The target is the transcription factor Pcc1 from Methanomicrobiales.

Target sequence: MRHEALFRFRSAHAEPLFHAVCPEMEGECNPRSKATCLLEPPDTLILAVHAADIAALRASLNMWLRLILVAEEMQELLNNQETIQ

Starting nanobody, numbered sequentially along the chain: DVQLVESGGGLVQAGGSLRVSCAASGRTDDIFLMGWFRQAPGKEREFVAAILWLDGTPYYADSVKGRFTISRDSAKNTVYLQMNSLKPEDTAVYYCAASVRSPVPSYDGAKEYDYWGQGTQVTVSS

Modelled complex:
């Protein structure tokens, strides 16, 4: 059986987060794991990961969760700039 | 390399029920979504329902919500569509679809699905 994880991120930024993550997923070349994202309207980003073993699962999750965190922080910075205007 | 085979279509009276199923075979390990689309004569293929394979979360088109139920048997790699309170407007060829895409922008876009069955006819008479 493959190892699997599914995360739901409820965020007002779900759609821009999906688009920030999308290019990195299209270039994924790890033979031991596969990740996908799905946009679940209105405000949820789904991250799903399949991996050959637990070590591959952990590595994949660490990478994708970090990318999502960075993307969220960038969205907050952009929103603060809009508010100052 | 995913093969999808639908079954269970037929003729049914308005108000009746019908269950269609779709068995997946081949390289099924990468499936993230399975879904049902339908196409009536002279119309474009339209989304009916989808299921997130990992946890069984269902999604429905507004036109079928409350009447149709999508479900799965992951041990058999099979998805089901239970269709209740059928209307003549539900008459169509029903297609099973599977997505192995990464990423998937939406569950309801036919372009997000990589593999398709041959379809099963559902006819609802008034």
């Amino acid at each position: 059986m493959r190892h699997e994880a599914l995360f739901r991120f409820r965020s007002a930024h779900a759609e821009p987060l999906f688009h920030a993550v999308c290019p990195e997923m299209e270039g994924e070349c790890n033979p031991r794991s596969k990740a996908t994202c799905l946009l679940e309207p209105p405000d949820t980003l789904i991250l799903a990961v399949h991996a050959a073993d637990i070590a591959a699962l952990r590595a994949s999750l660490n990478m994708w969760l970090r990318l999502i965190l960075v993307a969220e922080e960038m969205q907050e910075l952009l929103n603060n700039q809009e508010t100052i205007q | 390399d995913v093969q999808l085979v639908e079954s269970g279509g037929g003729l049914v009276q308005a108000g009746g029920s019908l269950r269609v199923s779709c068995a997946a075979s081949g390289r099924t390990d990468d499936i993230f979504l399975m879904g049902w689309f339908r196409q009536a004569p002279g119309k474009e293929r339209e989304f009916v329902a989808a299921i997130l394979w990992l946890d069984g979360t269902p999604y429905y088109a507004d036109s079928v919500k409350g009447r149709f139920t999508i479900s799965r048997d992951s041990a058999k790699n099979t998805v089901y569509l239970q269709m209740n309170s059928l209307k003549p407007e539900d008459t169509a060829v029903y297609y099973c679809a599977a997505s192995v895409r990464s990423p998937v922008p939406s569950y309801d876009g036919a372009k997000e699905y990589d593999y398709w069955g041959q379809g099963t006819q559902v006819t609802v008479s008034s």

Every structure and change in binding described here comes from computation, not from measurement.

What happens on mutating the binder's L to K at position 54 and D to L at 55? In CDR2, L54 rests on target E4 and L6, while D55 forms a salt bridge with target R8.

Prediction: Affinity is much lower, and no reliable bound structure emerges. Removing an acid and adding a base near R8 may spoil the charge match.

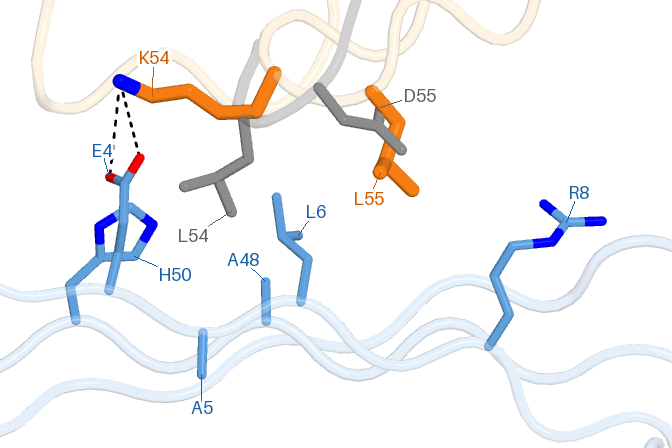
L to K at 54 and D to L at 55 near target L6 and R8, with old side chains gray, new ones orange and target residues blue. Here and below, any dashes link polar atoms that lie close in one sampled model; the description keeps to bonds found in a majority of the models.

How about F to S at position 32 with D to Y at 55? In CDR1, F32 lies against target T36 and A48, and D55 pairs with target R8.

Prediction: This candidate also has far lower affinity and no dependable placement. Serine offers little packing surface and tyrosine cannot form a salt bridge, so either could be responsible.

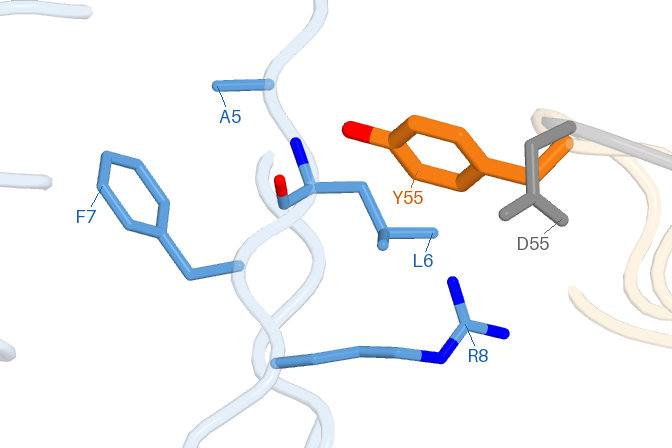
D to Y at 55, overlaid on the earlier pose, near target L6 and R8.

What follows from P to A at position 103 and P to K at 105, in CDR3? Both prolines touch target F18, and P103 also reaches target C22 and E26.

Prediction: Affinity is higher, and this candidate becomes the template. A103 keeps F18 and C22, while K105 lies along target E15, F18, H19 and L39, forming a salt bridge with E15. Binder S102 gains a backbone hydrogen bond with target C37, though the loop gives up contacts with target A35 and T36. The charge pair and a freer backbone may both help.

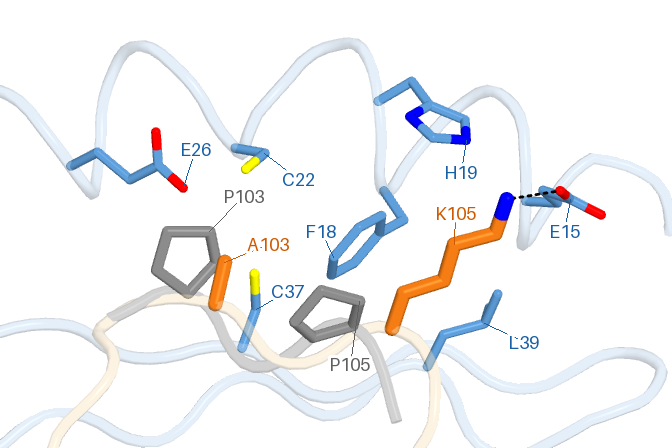
P to A at 103 and P to K at 105 beside target E15, F18 and C22.

What if D becomes Y at position 30, S becomes E at 102 and V becomes M at 104? D30 has a salt bridge with target K34, S102 touches target M25, and V104 sits on target L38. Both CDR3 residues hydrogen-bond to the target backbone.

Prediction: Affinity comes out lower. E102 and M104 keep their predecessors' contacts, but Y30 only leans on K34, and binder K105 stops packing against target E15. Those losses may contribute, as may placing an acid near target E26.

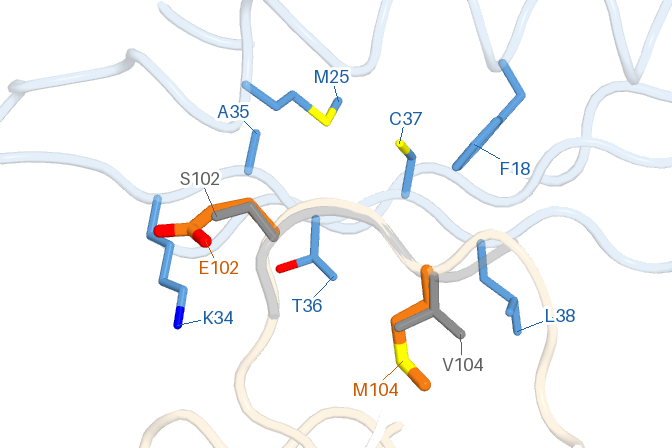
S to E at 102 and V to M at 104 near target M25, C37 and L38.

What comes of L to F at position 33, Y to H at 59 and K to Y at 105? L33 grazes target L38, Y59 covers it and hydrogen-bonds to target E40, and K105 pairs with target E15.

Prediction: The candidate has much lower affinity. F33 makes no lasting contact, and H59 holds E40 but leaves L38. Y105 lies on target F18, H19 and C22 without the salt bridge. Losing both nonpolar cover and a charge pair probably adds up.

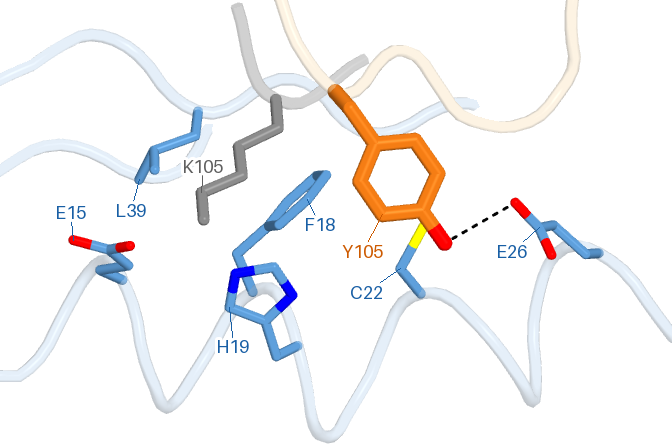
K to Y at 105 near target E15, F18 and H19.

How does the template respond to F to Y at position 32 and T to D at 57? F32 now rests on target T36, C37 and L38, and T57 hydrogen-bonds to target R8.

Prediction: Affinity is lower despite new polar contacts. Y32 hydrogen-bonds to target H50 and moves off L38, as does binder Y107. D57 forms a salt bridge with R8 but sits close to target E40, whose like charge may cancel the benefit.

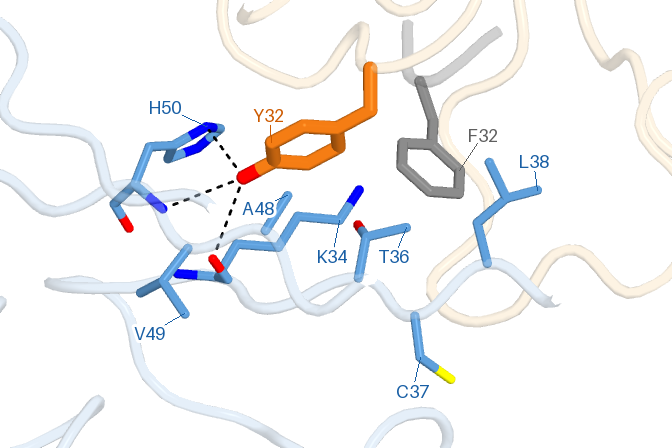
F to Y at 32 near target T36, A48 and H50.

And L to F at position 33 with Y to Q at 59? L33 is in faint contact with target L38, while Y59 engages both L38 and target E40.

Prediction: Lower affinity results. F33 again finds no steady partner, and Q59 only brushes E40. Glutamine can donate hydrogen bonds, but it seems a poor substitute for a ring that also covers a leucine.

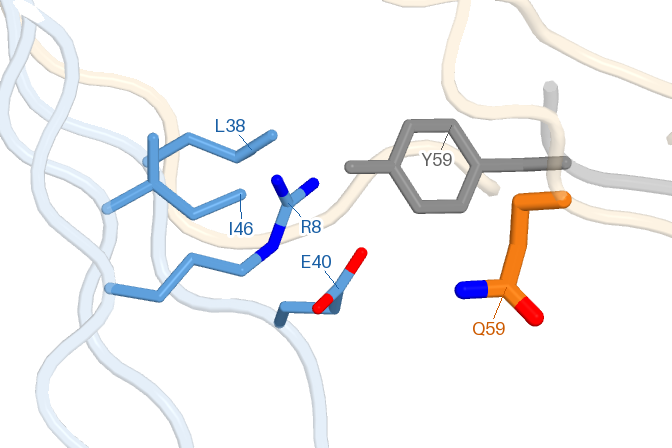
Y to Q at 59 near target L38 and E40.

What do F to L at position 32 and G to A at 109 do? F32 lies across target T36 to L38, whereas G109, in CDR3, has no stable target contact.

Prediction: Affinity is higher, making this the new template. L32 only skims T36 and C37, A109 stays off the target, and binder L33 settles onto L38. The contacts explain little, although a smaller residue at 32 might let its neighbor approach, or alanine might steady the loop.

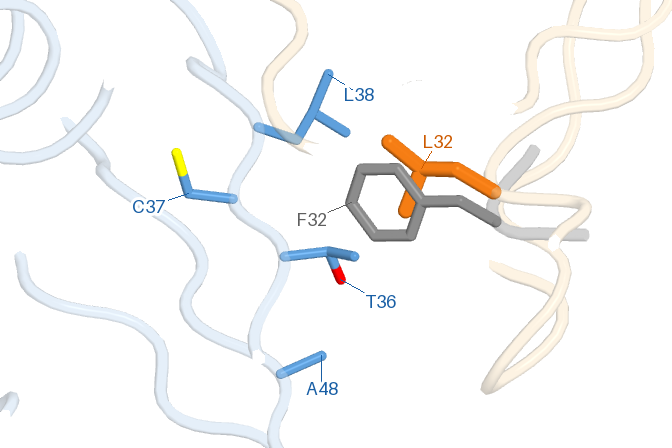
F to L at 32 beside target T36, C37 and L38.

What is the effect of Y to H at position 59 with S to Q at 102? Y59 spans target L38 and E40, while S102 touches target M25 and pairs with the backbone of target C37.

Prediction: The pair gives lower affinity. Q102 keeps the C37 bond and adds hydrogen bonds to the target backbone at M25 and A35. H59 retains E40 but again leaves L38, a loss that may outweigh the additions.

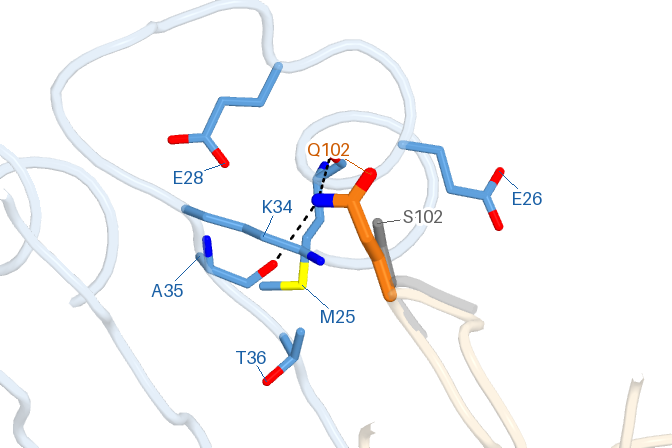
S to Q at 102 near target M25, K34 and A35.

Suppose D becomes R at position 30, L becomes D at 33 and Y becomes P at 59? D30 pairs with target K34, L33 and Y59 share target L38, and Y59 also holds target E40.

Prediction: Affinity is far lower, with no trustworthy complex. Arginine would face a like charge, aspartate would meet a nonpolar side chain, and proline could distort the binder's strand. Their effects cannot be separated.

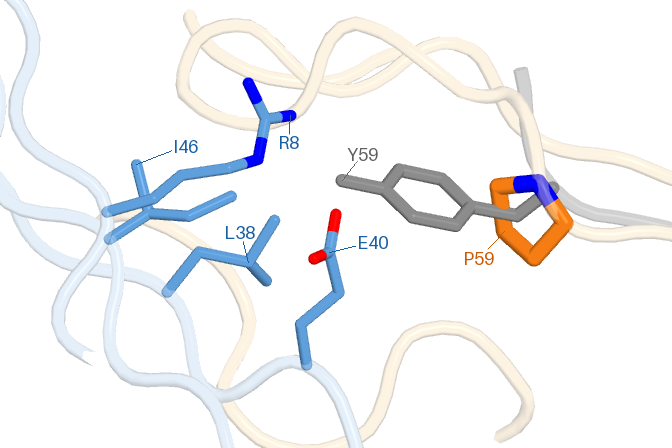
Y to P at 59, overlaid on the earlier pose, near target L38 and E40.

What about Y to I at position 59 and K to V at 105? Y59 hydrogen-bonds to target E40, and K105 runs past target F18 and H19 to pair with target E15.

Prediction: Much lower affinity follows, and the binding position is uncertain. Neither nonpolar side chain can bond to a glutamate, so two anchors are probably lost together.

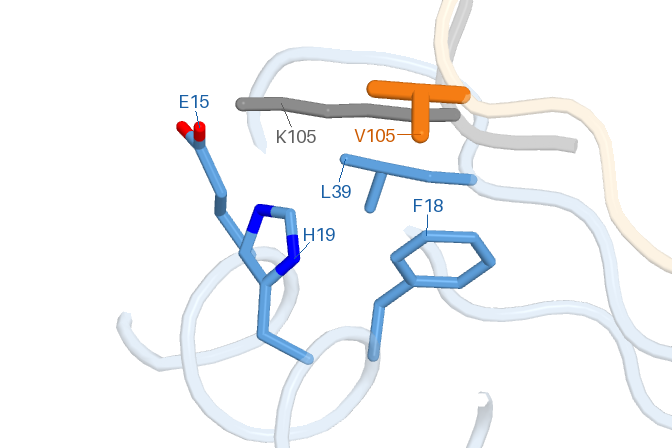
K to V at 105 near target E15, F18 and H19.

How do L to W at position 33 and Y to R at 59 fare? Both original residues press against target L38, and Y59 also reaches target E40.

Prediction: Affinity is again much lower, without a well-defined complex. Arginine could in principle pair with E40, but target R8 is nearby and may repel it. Tryptophan may also be too bulky for position 33.

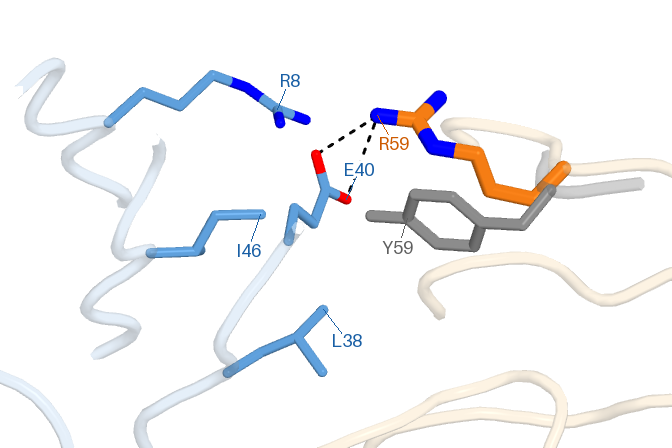
Y to R at 59 near target R8, L38 and E40.

What results from L to I at position 54 and A back to P at 103? L54 lies on target E4 and L6, and A103 on target F18 and C22.

Prediction: Affinity is lower than the template's. I54 keeps the same partners, and P103 adds target M25, E26 and C37. However, binder S102 loses M25 and its backbone bond with C37. The starting design, also with P103, lacked that bond too, suggesting that proline here hinders backbone pairing.

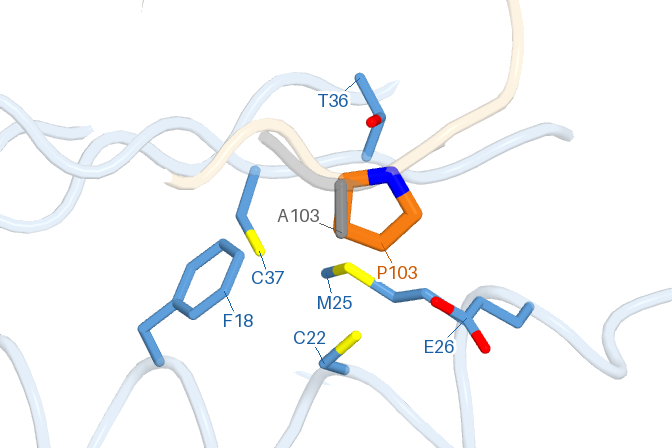
A to P at 103 near target F18, C22 and C37.

What happens with D to Q at position 55 and Y to V at 107? D55 touches target L6 and pairs with target R8, while Y107 lightly contacts target L38, L39 and P41.

Prediction: This leaves affinity far lower. V107 rests on L38 and Q55 keeps L6, but the salt bridge disappears, along with binder T57's hydrogen bond to R8. Every candidate lacking D55 has done badly, which points to its charge, though none changes it alone.

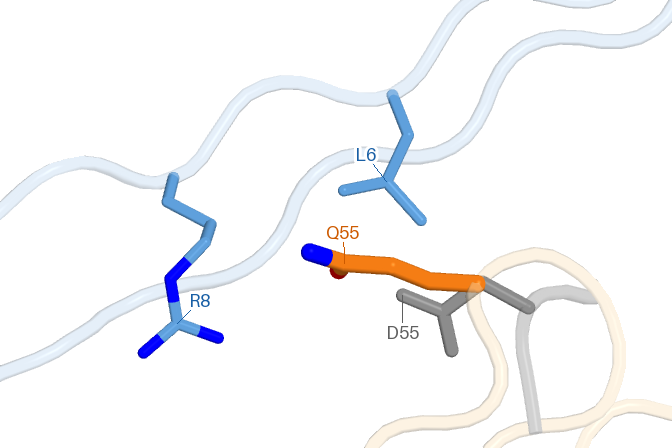
D to Q at 55 beside target L6 and R8.

What if R becomes N at position 101 and K becomes V at 105? R101 just reaches target T36, and K105 has its salt bridge with target E15.

Prediction: Affinity ends up lower. N101 brushes target E26, to which the backbones of binder S102 and A103 now hydrogen-bond. V105 contacts target F18 and L39 but not E15 or H19, so nonpolar packing alone seems unable to replace lysine.

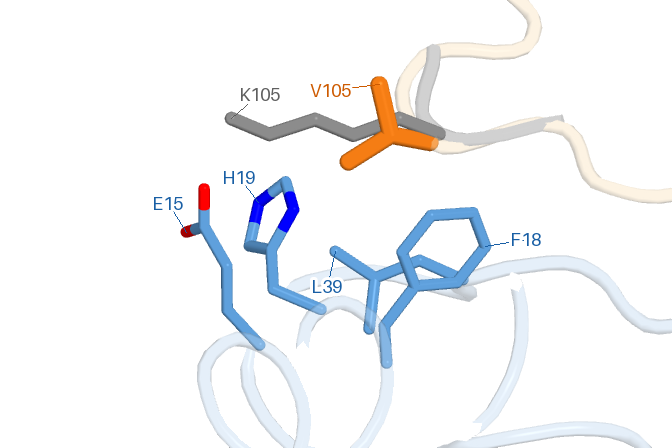
K to V at 105 among target E15, F18, H19 and L39.

What comes of D to W at position 29, L to M at 54 and V to F at 100? Neither D29 nor V100 has a steady target contact, and L54 sits on target E4 and L6.

Prediction: The candidate shows higher affinity and takes over as the template. W29 lies against target M1, K34 and H50, M54 extends to target A48 and H50, and the backbone of F100 hydrogen-bonds to K34. Wider coverage of the target's sheet is a plausible cause, but no single mutation can be credited.

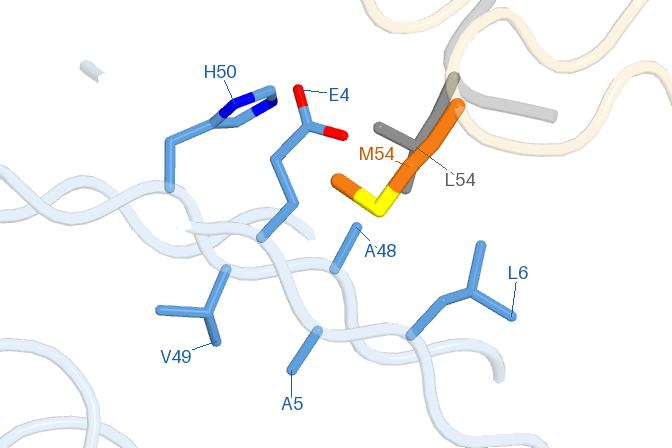
L to M at 54 near target E4, L6, A48 and H50.

How about D to H at position 30 and S to P at 102? D30 pairs with target K34, while S102 touches target M25 and E26 and bonds to the backbone of target C37.

Prediction: Affinity is essentially unchanged, and the template stays. P102 preserves the serine's contacts. H30 only grazes K34, and binder F100 loses its bond to that lysine, suggesting that these links are not essential.

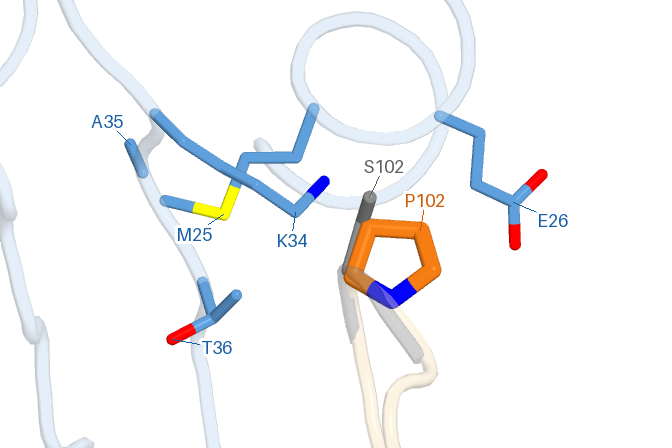
S to P at 102 near target M25 and E26.

The best design overall has far higher predicted affinity than the start, and its interface is modelled with confidence. It carries W29, L32, M54, F100, A103, K105 and A109.

Final sequence: DVQLVESGGGLVQAGGSLRVSCAASGRTWDILLMGWFRQAPGKEREFVAAILWMDGTPYYADSVKGRFTISRDSAKNTVYLQMNSLKPEDTAVYYCAASFRSAVKSYDAAKEYDYWGQGTQVTVSS

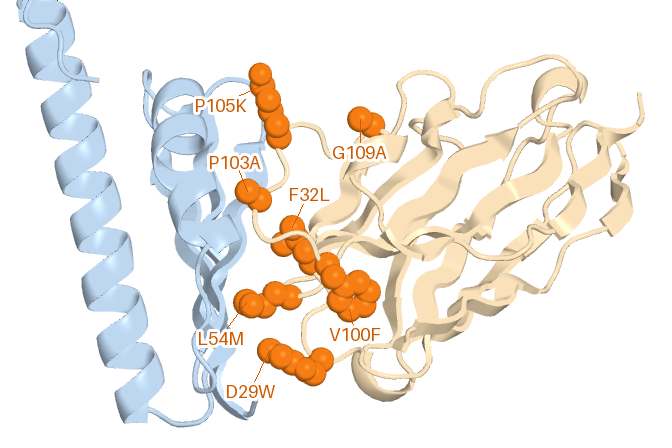
The final complex, target pale blue and binder pale orange, with side chains that differ from the start as orange spheres.

What does this target want from a binder? Although the mutations always come in groups, the predictions favor an aspartate at binder position 55 and a neutral hydrogen-bonding residue at 57, both facing target R8. They favor tyrosine at 59 to cover target L38 and bond to E40, and lysine at 105 to lie along target F18 and H19 and pair with E15. Binder positions 102 and 104 supply backbone bonds to the target's C37 to L39 strand, with a small alanine between them.

Around this core, the predictions favor leucines at 32 and 33 and broad nonpolar contact from W29, L52 and M54. They count against losing the charge at 55 or 105, replacing Y59, restoring proline at 103, placing bulk or charge at 33, and putting an acid next to target E40.